Biochemist: The target is the secretion accessory protein EsaB/YukD from Lactobacillales.

Target sequence: MKNHIEISLEWMGKQVDLAVPSNVTSHRLVDLLSESFKANGQKLPENWHFIVKGKSVALGSGLTLQELGLGNGDILQLVVGEENENI

Starting minibinder: LNLRRMDADDFDSSKMTLLKRYDKGDNSVEVYKDENGIAKAKVRVADLRYGFSFIRLFNAGVPGSRADEVLEVAKKELAELEREEQ

Structural biologist: Every structure and outcome here is a computed prediction, with no binding measurements behind it.

Biochemist: The first trial makes Y50L and L57P in the binder. Y50 rests against target E35 and S36, and L57 grazes target D17. Is predicted binding better, worse or the same?

Structural biologist: Worse, so the starting design remains our baseline. No reliable binding pose emerges. Proline may disrupt the binder strand that pairs with the target, though the lost tyrosine could also matter.

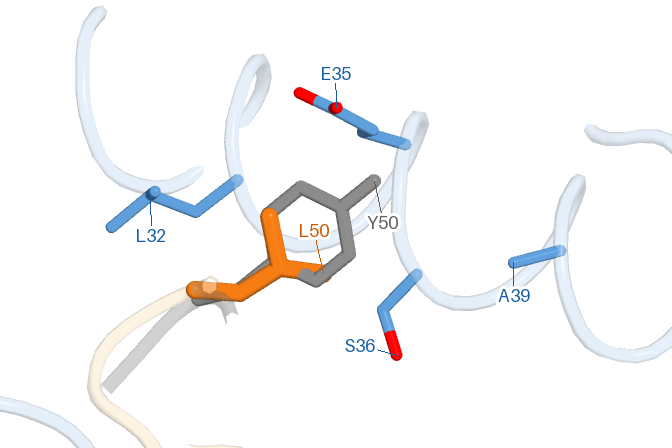
Binder mutation Y50L near target E35 and S36, with the old side chain gray, the new one orange and target residues blue. Only one of the repeated predictions is pictured each time, with dashes for its possible hydrogen bonds; the text follows the consensus of the predictions, so the two can differ.

Biochemist: Trial 2 combines K42R, F54L and L57G. Binder K42 forms a salt bridge with target E6, F54 contacts target V16, L18 and F37, and L57 skims target D17. Could these boost affinity?

Structural biologist: No, predicted binding falls, and the binder's placement is uncertain. Leucine may fill that hydrophobic patch less well, and glycine may loosen the strand.

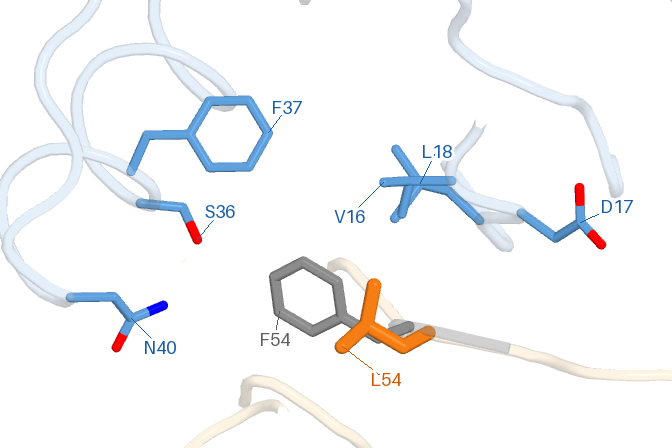
Binder mutation F54L beside target V16, L18 and F37.

Biochemist: Trial 3 makes D47N, F52R, F54Y and I55K. Binder D47 hydrogen-bonds to target S36, while F52, F54 and I55 all touch target L18 and its surroundings. Is the binder stickier?

Structural biologist: No, it is predicted to be less sticky, with no dependable pose. Two new positive charges probably suit this largely hydrophobic surface poorly.

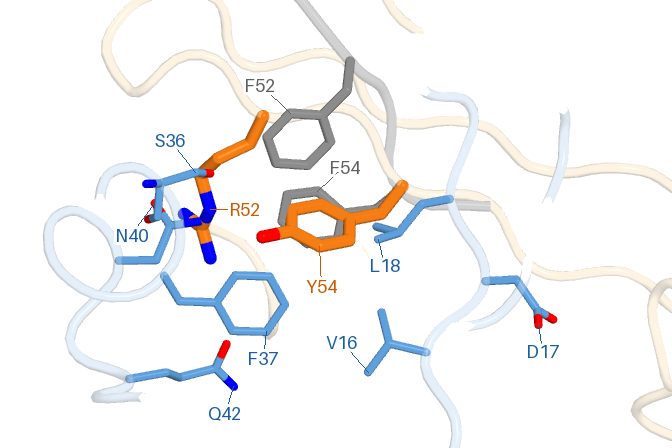
Binder mutations F54Y and F52R, overlaid on the earlier design's pose, near target L18, S36 and F37.

Biochemist: Trial 4 has Y50I, F52L and F54W. On the target, the tyrosine meets E35 and S36, and the phenylalanines cover a patch including L18, L33 and F37. Is binding increased, decreased or unchanged?

Structural biologist: Decreased in the prediction, with no settled arrangement. All three replacements are hydrophobic, which suggests that shape matters too.

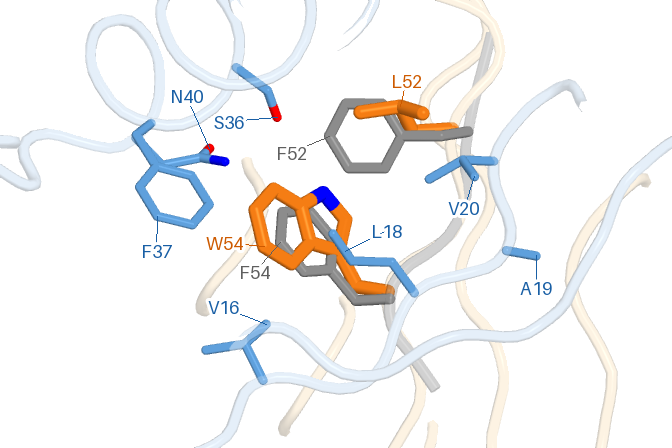
Binder mutations F52L and F54W beside target L18, V20 and F37.

Biochemist: Trial 5 makes D7S, I55L and E85L. Binder I55 lies against target E6, D17, L18 and A19. D7 only brushes target Q15, and E85 target N40 and Q42. How does this compare with the baseline?

Structural biologist: It is predicted to be far better and becomes the baseline. L55 keeps those contacts and a backbone hydrogen bond to target D17. S7 lightly touches target S8, Q15 and D17, and L85 grazes target N40. Binder A8 gains packing on target I7 and a backbone hydrogen bond to D17, which binder L57 now leans on too. Removing a negative charge near that aspartate may let the loop settle, but no mutation is tested alone.

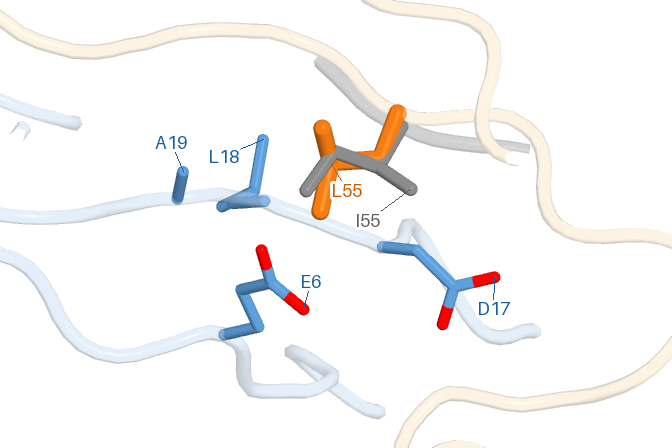
Binder mutation I55L beside target E6, D17, L18 and A19.

Biochemist: Trial 6 combines S7D, D12V, F52Y and S53V. Binder S7 and D12 skim target D17 and N72 respectively, F52 touches target V20 and L33, and S53 pairs backbones with target A19. Could affinity rise?

Structural biologist: No, predicted binding drops sharply, leaving no trustworthy pose. The restored charge or a buried tyrosine hydroxyl could be responsible.

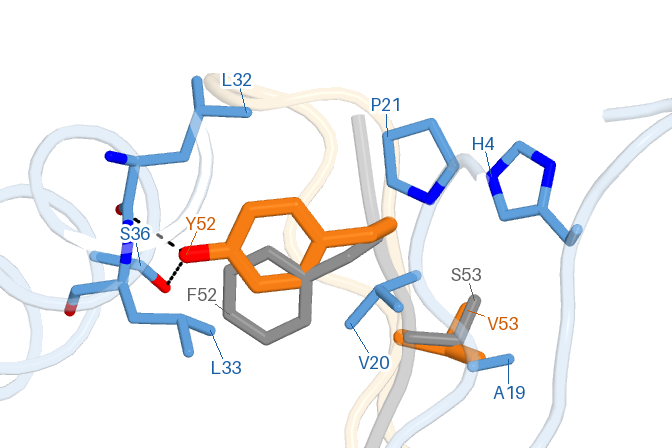
Binder mutations F52Y and S53V near target A19, V20 and L33.

Biochemist: Trial 7 makes A8V, S53R and L55V. Binder A8 and L55 hydrogen-bond through their backbones to target D17, and S53 to target A19. Does it stick better?

Structural biologist: No, it is modelled as far less sticky. V8 touches target E6, I7, D17 and G73 but lacks the hydrogen bond. Strand pairing survives, and binder R44 gains a salt bridge to target E6. However, V55 no longer reaches that glutamate and binder L57 loses its packing on target D17, so sparser packing may contribute.

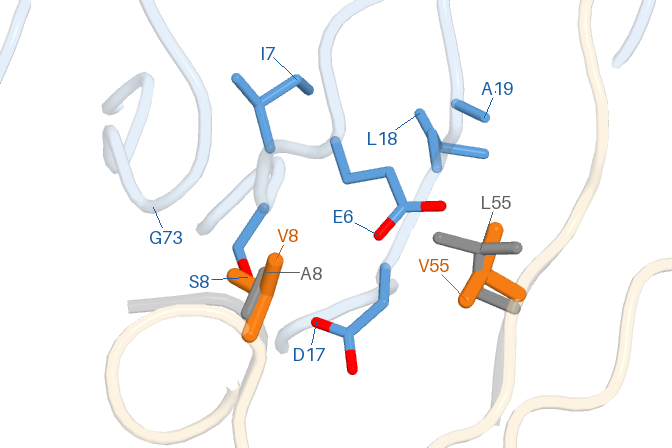
Binder mutations A8V and L55V near target E6, I7 and D17.

Biochemist: Trial 8 pairs S7D with R49S. Binder S7 brushes target S8, Q15 and D17, and R49 hydrogen-bonds to target N40. How would you classify the effect?

Structural biologist: Predicted binding is greatly decreased. D7 grazes only target Q15, S49 has no lasting contact, and binder A8 loses its hydrogen bond to target D17. That fits repulsion between the aspartates, although losing the arginine may also count.

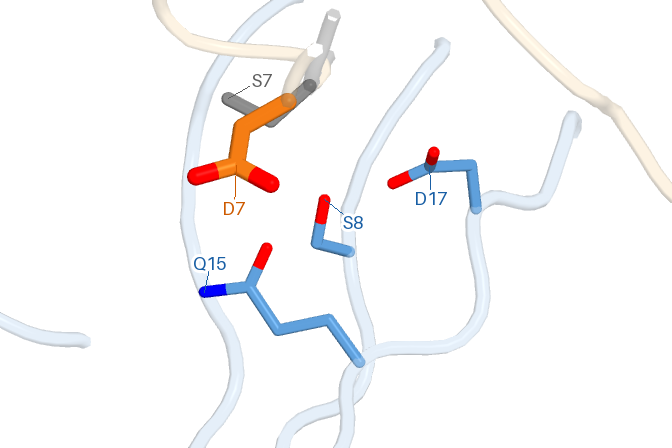
Binder mutation S7D near target S8, Q15 and D17.

Biochemist: Trial 9 makes G51I and S53L, where the binder's backbone hydrogen-bonds to target H4 and A19 respectively. Better, worse or the same?

Structural biologist: Far worse, by prediction. L53 keeps its bond and adds packing on target A19, but I51 trades target H4 for P21, V24 and L32. Binder D47 and F52 lose contacts with target S36, and F54 with target F37. Bulk in place of glycine may shift the binder against the target helix.

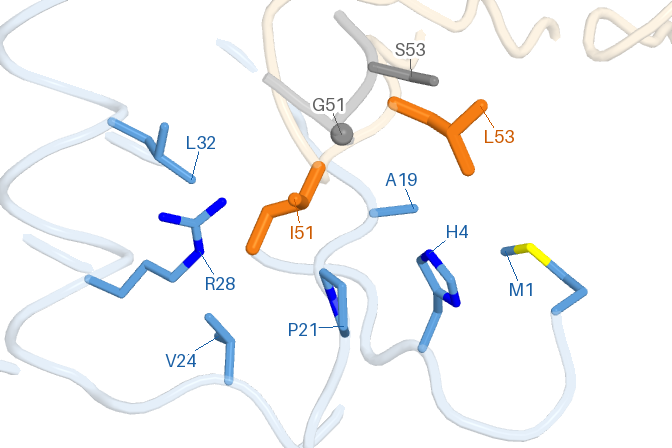
Binder mutations G51I and S53L near target H4, A19, P21 and L32.

Biochemist: Trial 10 pairs K42R with L55K. Both old residues contact target E6, and L55 also covers target D17 through A19. Could this strengthen binding?

Structural biologist: No, binding is expected to be much weaker, and no convincing pose appears. Despite the nearby acids, position 55 may need hydrophobic packing more than charge.

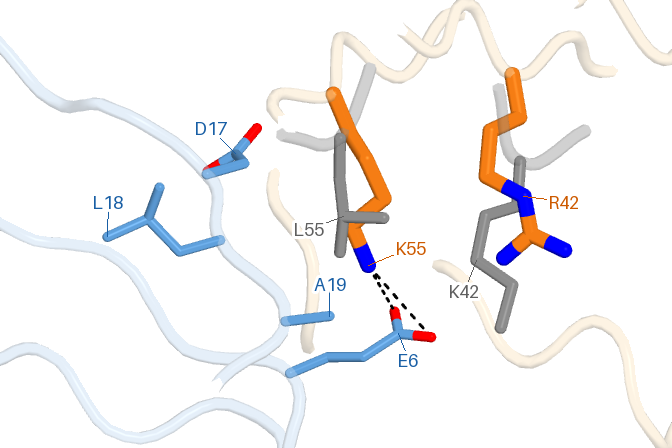
Binder mutations L55K and K42R beside target E6, D17, L18 and A19.

Biochemist: Trial 11 makes Y50Q and F52I. Binder Y50 meets target E35 and S36, and F52 meets target L18, V20, L33 and S36. Is this stickier?

Structural biologist: Yes, much stickier in the prediction, and it becomes the baseline. Q50 keeps both contacts, and I52 keeps all but target L18. Binder F54 gains target S36, and E84 gains a backbone hydrogen bond to target Q42. A smaller residue at 52 may help its neighbours seat against the helix.

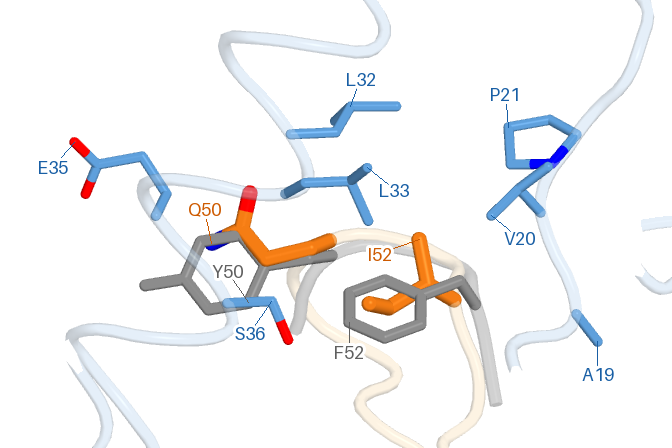
Binder mutations F52I and Y50Q near target V20, L33, E35 and S36.

Biochemist: Trial 12 has Q50E and L55I. Binder Q50 touches target E35 and S36, and L55 spans target E6 and D17 through A19. Does binding increase, decrease or hold?

Structural biologist: It is computed to decrease. E50 puts a like charge beside target E35, and I55 loses target A19; either could hurt. Binder A8 also lets go of target D17, although binder R5 gains a salt bridge there.

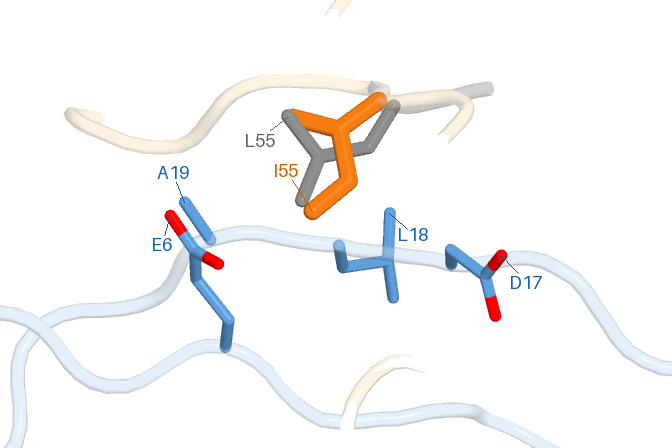
Binder mutation L55I beside target E6, D17, L18 and A19.

Biochemist: Trial 13 combines A8V, D9S, Q50Y and L57F. Binder A8 contacts target I7 and D17, D9 target G73, and Q50 target E35 and S36, while L57 just skims target D17. How does it rank?

Structural biologist: Predicted binding is better, making this the baseline. V8 adds target E6, Y50 adds target L32, and F57 rests on target D17. The broader packing may outweigh the lost backbone bond at position 8, S9's fainter contact, and F54's withdrawal from target S36.

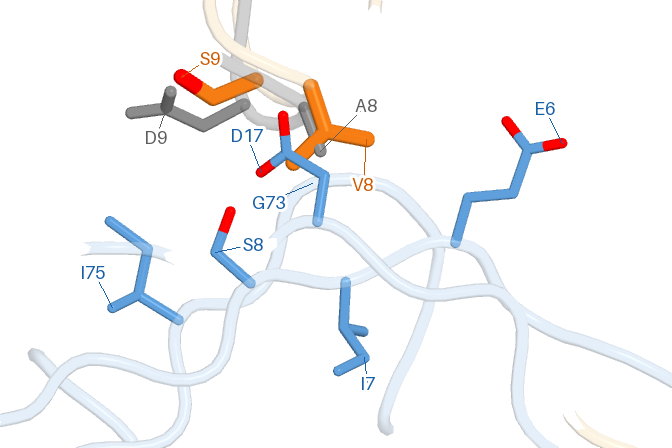
Binder mutations A8V and D9S near target E6, I7, D17 and G73.

Biochemist: Trial 14 makes R5N, S53M, F54V and E84L. Binder R5 grazes target D17, F54 covers target L18, F37 and N40, and S53 and E84 make backbone bonds to target A19 and Q42 respectively. Could affinity improve?

Structural biologist: No, predicted affinity falls steeply. M53 adds packing on target M1, H4 and A19, but V54 retains only target L18. N5 has no stable contact, and binder L84 and L85 largely release the target. Valine is probably too short to replace the ring.

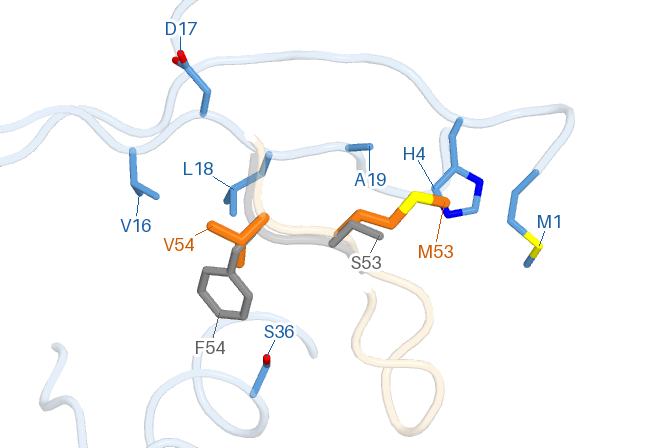
Binder mutations S53M and F54V near target M1, H4, L18 and A19.

Biochemist: Trial 15 has V8I, K42R, I52Y and S53K. Binder V8 and K42 meet target E6, I52 touches target L33 and S36, and S53 pairs with target A19. Any stickier?

Structural biologist: No, far less sticky as modelled. Those contacts persist, and Y52 even touches more of the target and hydrogen-bonds to its S36. Yet binder D47 and F54 lose target N40, and E84 loses its bond to target Q42. The larger ring may displace its neighbours.

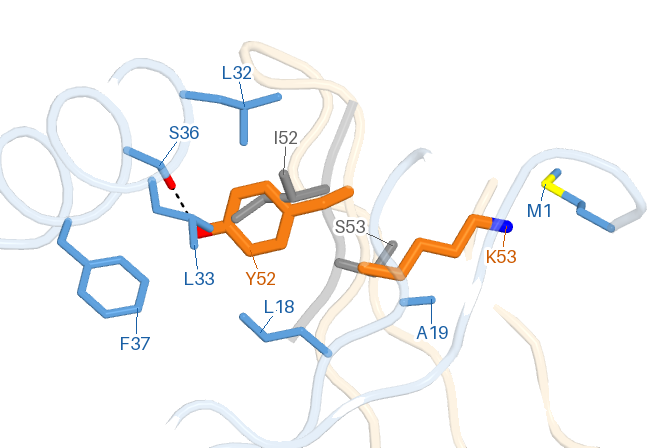
Binder mutations I52Y and S53K near target A19, L33 and S36.

Biochemist: Trial 16 makes K42N, Y50Q and L85H. Binder K42 bridges to target E6, Y50 covers target L32, E35 and S36, and L85 meets target N40 and Q42. Which way does binding go, if either?

Structural biologist: Predicted binding decreases. N42 hardly reaches target E6, Q50 loses target L32, and H85 loses target Q42. Since glutamine at 50 appears in an earlier improvement, the missing salt bridge is a plausible cause.

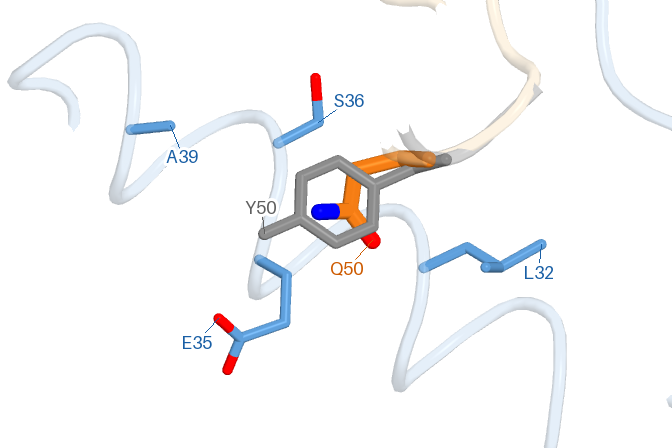
Binder mutation Y50Q beside target L32, E35 and S36.

Biochemist: Trial 17 combines G51N, I52E and Q86L. Binder G51 bonds to target H4, I52 touches target L33 and S36, and Q86 brushes target N40 and G41. Better, worse or the same?

Structural biologist: Worse, in the prediction. N51 adds a hydrogen bond to target H4, and L86 skims target N40. E52 hydrogen-bonds to target S36, while binder D47 stops doing so. Replacing hydrophobic packing with a charge is probably costly.

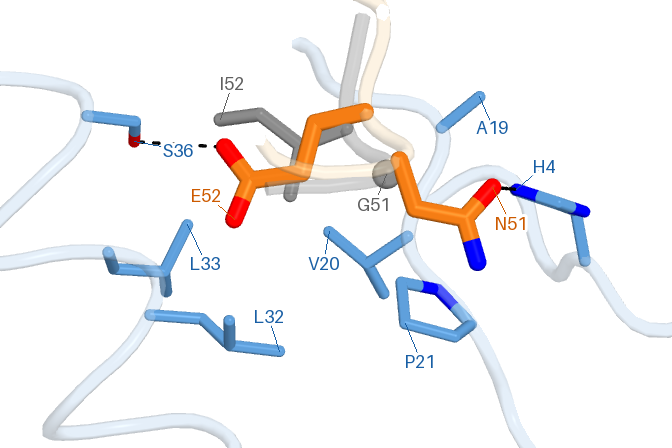
Binder mutations I52E and G51N near target H4, L33 and S36.

Biochemist: Which design ranks highest overall?

Structural biologist: The one from trial 13, predicted to be far better than the start. It carries D7S, A8V, D9S, F52I, I55L, L57F and E85L, with tyrosine restored at 50.

Final sequence: LNLRRMSVSDFDSSKMTLLKRYDKGDNSVEVYKDENGIAKAKVRVADLRYGISFLRFFNAGVPGSRADEVLEVAKKELAELERELQ

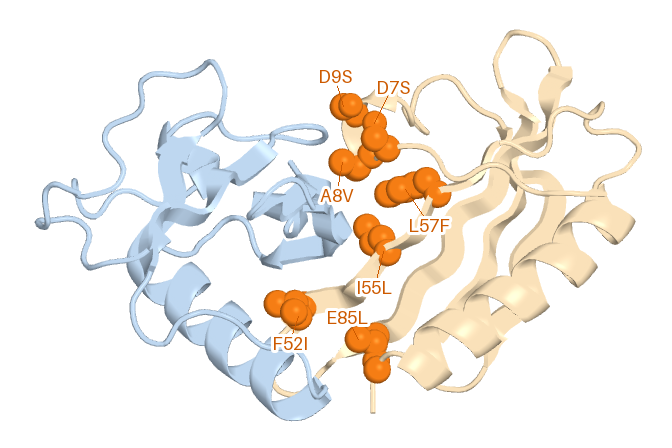
The final complex, with the target pale blue, the binder pale orange and side chains that differ from the start as orange spheres.

Biochemist: What does this target want from a binder?

Structural biologist: The predictions favor a strand whose backbone bonds to target H4, A19 and D17, through binder G51, S53 and L55. Hydrophobic side chains build on that pairing: binder I52 against target L33, F54 across target L18 and F37, and L55 and F57 over target D17. Around them, binder K42 bridges to target E6, D47 hydrogen-bonds to target S36 and N40, and Y50 lies along the helix. Binder V8 and L85 add packing at the edges, with a neutral residue preferred at 7.

Because the mutations come in groups, each preference is an inference. The predictions argue against acids at binder positions 7 and 50, charges at 52 and 55, bulkier residues at 51 and 53, and replacing the phenylalanine at 54.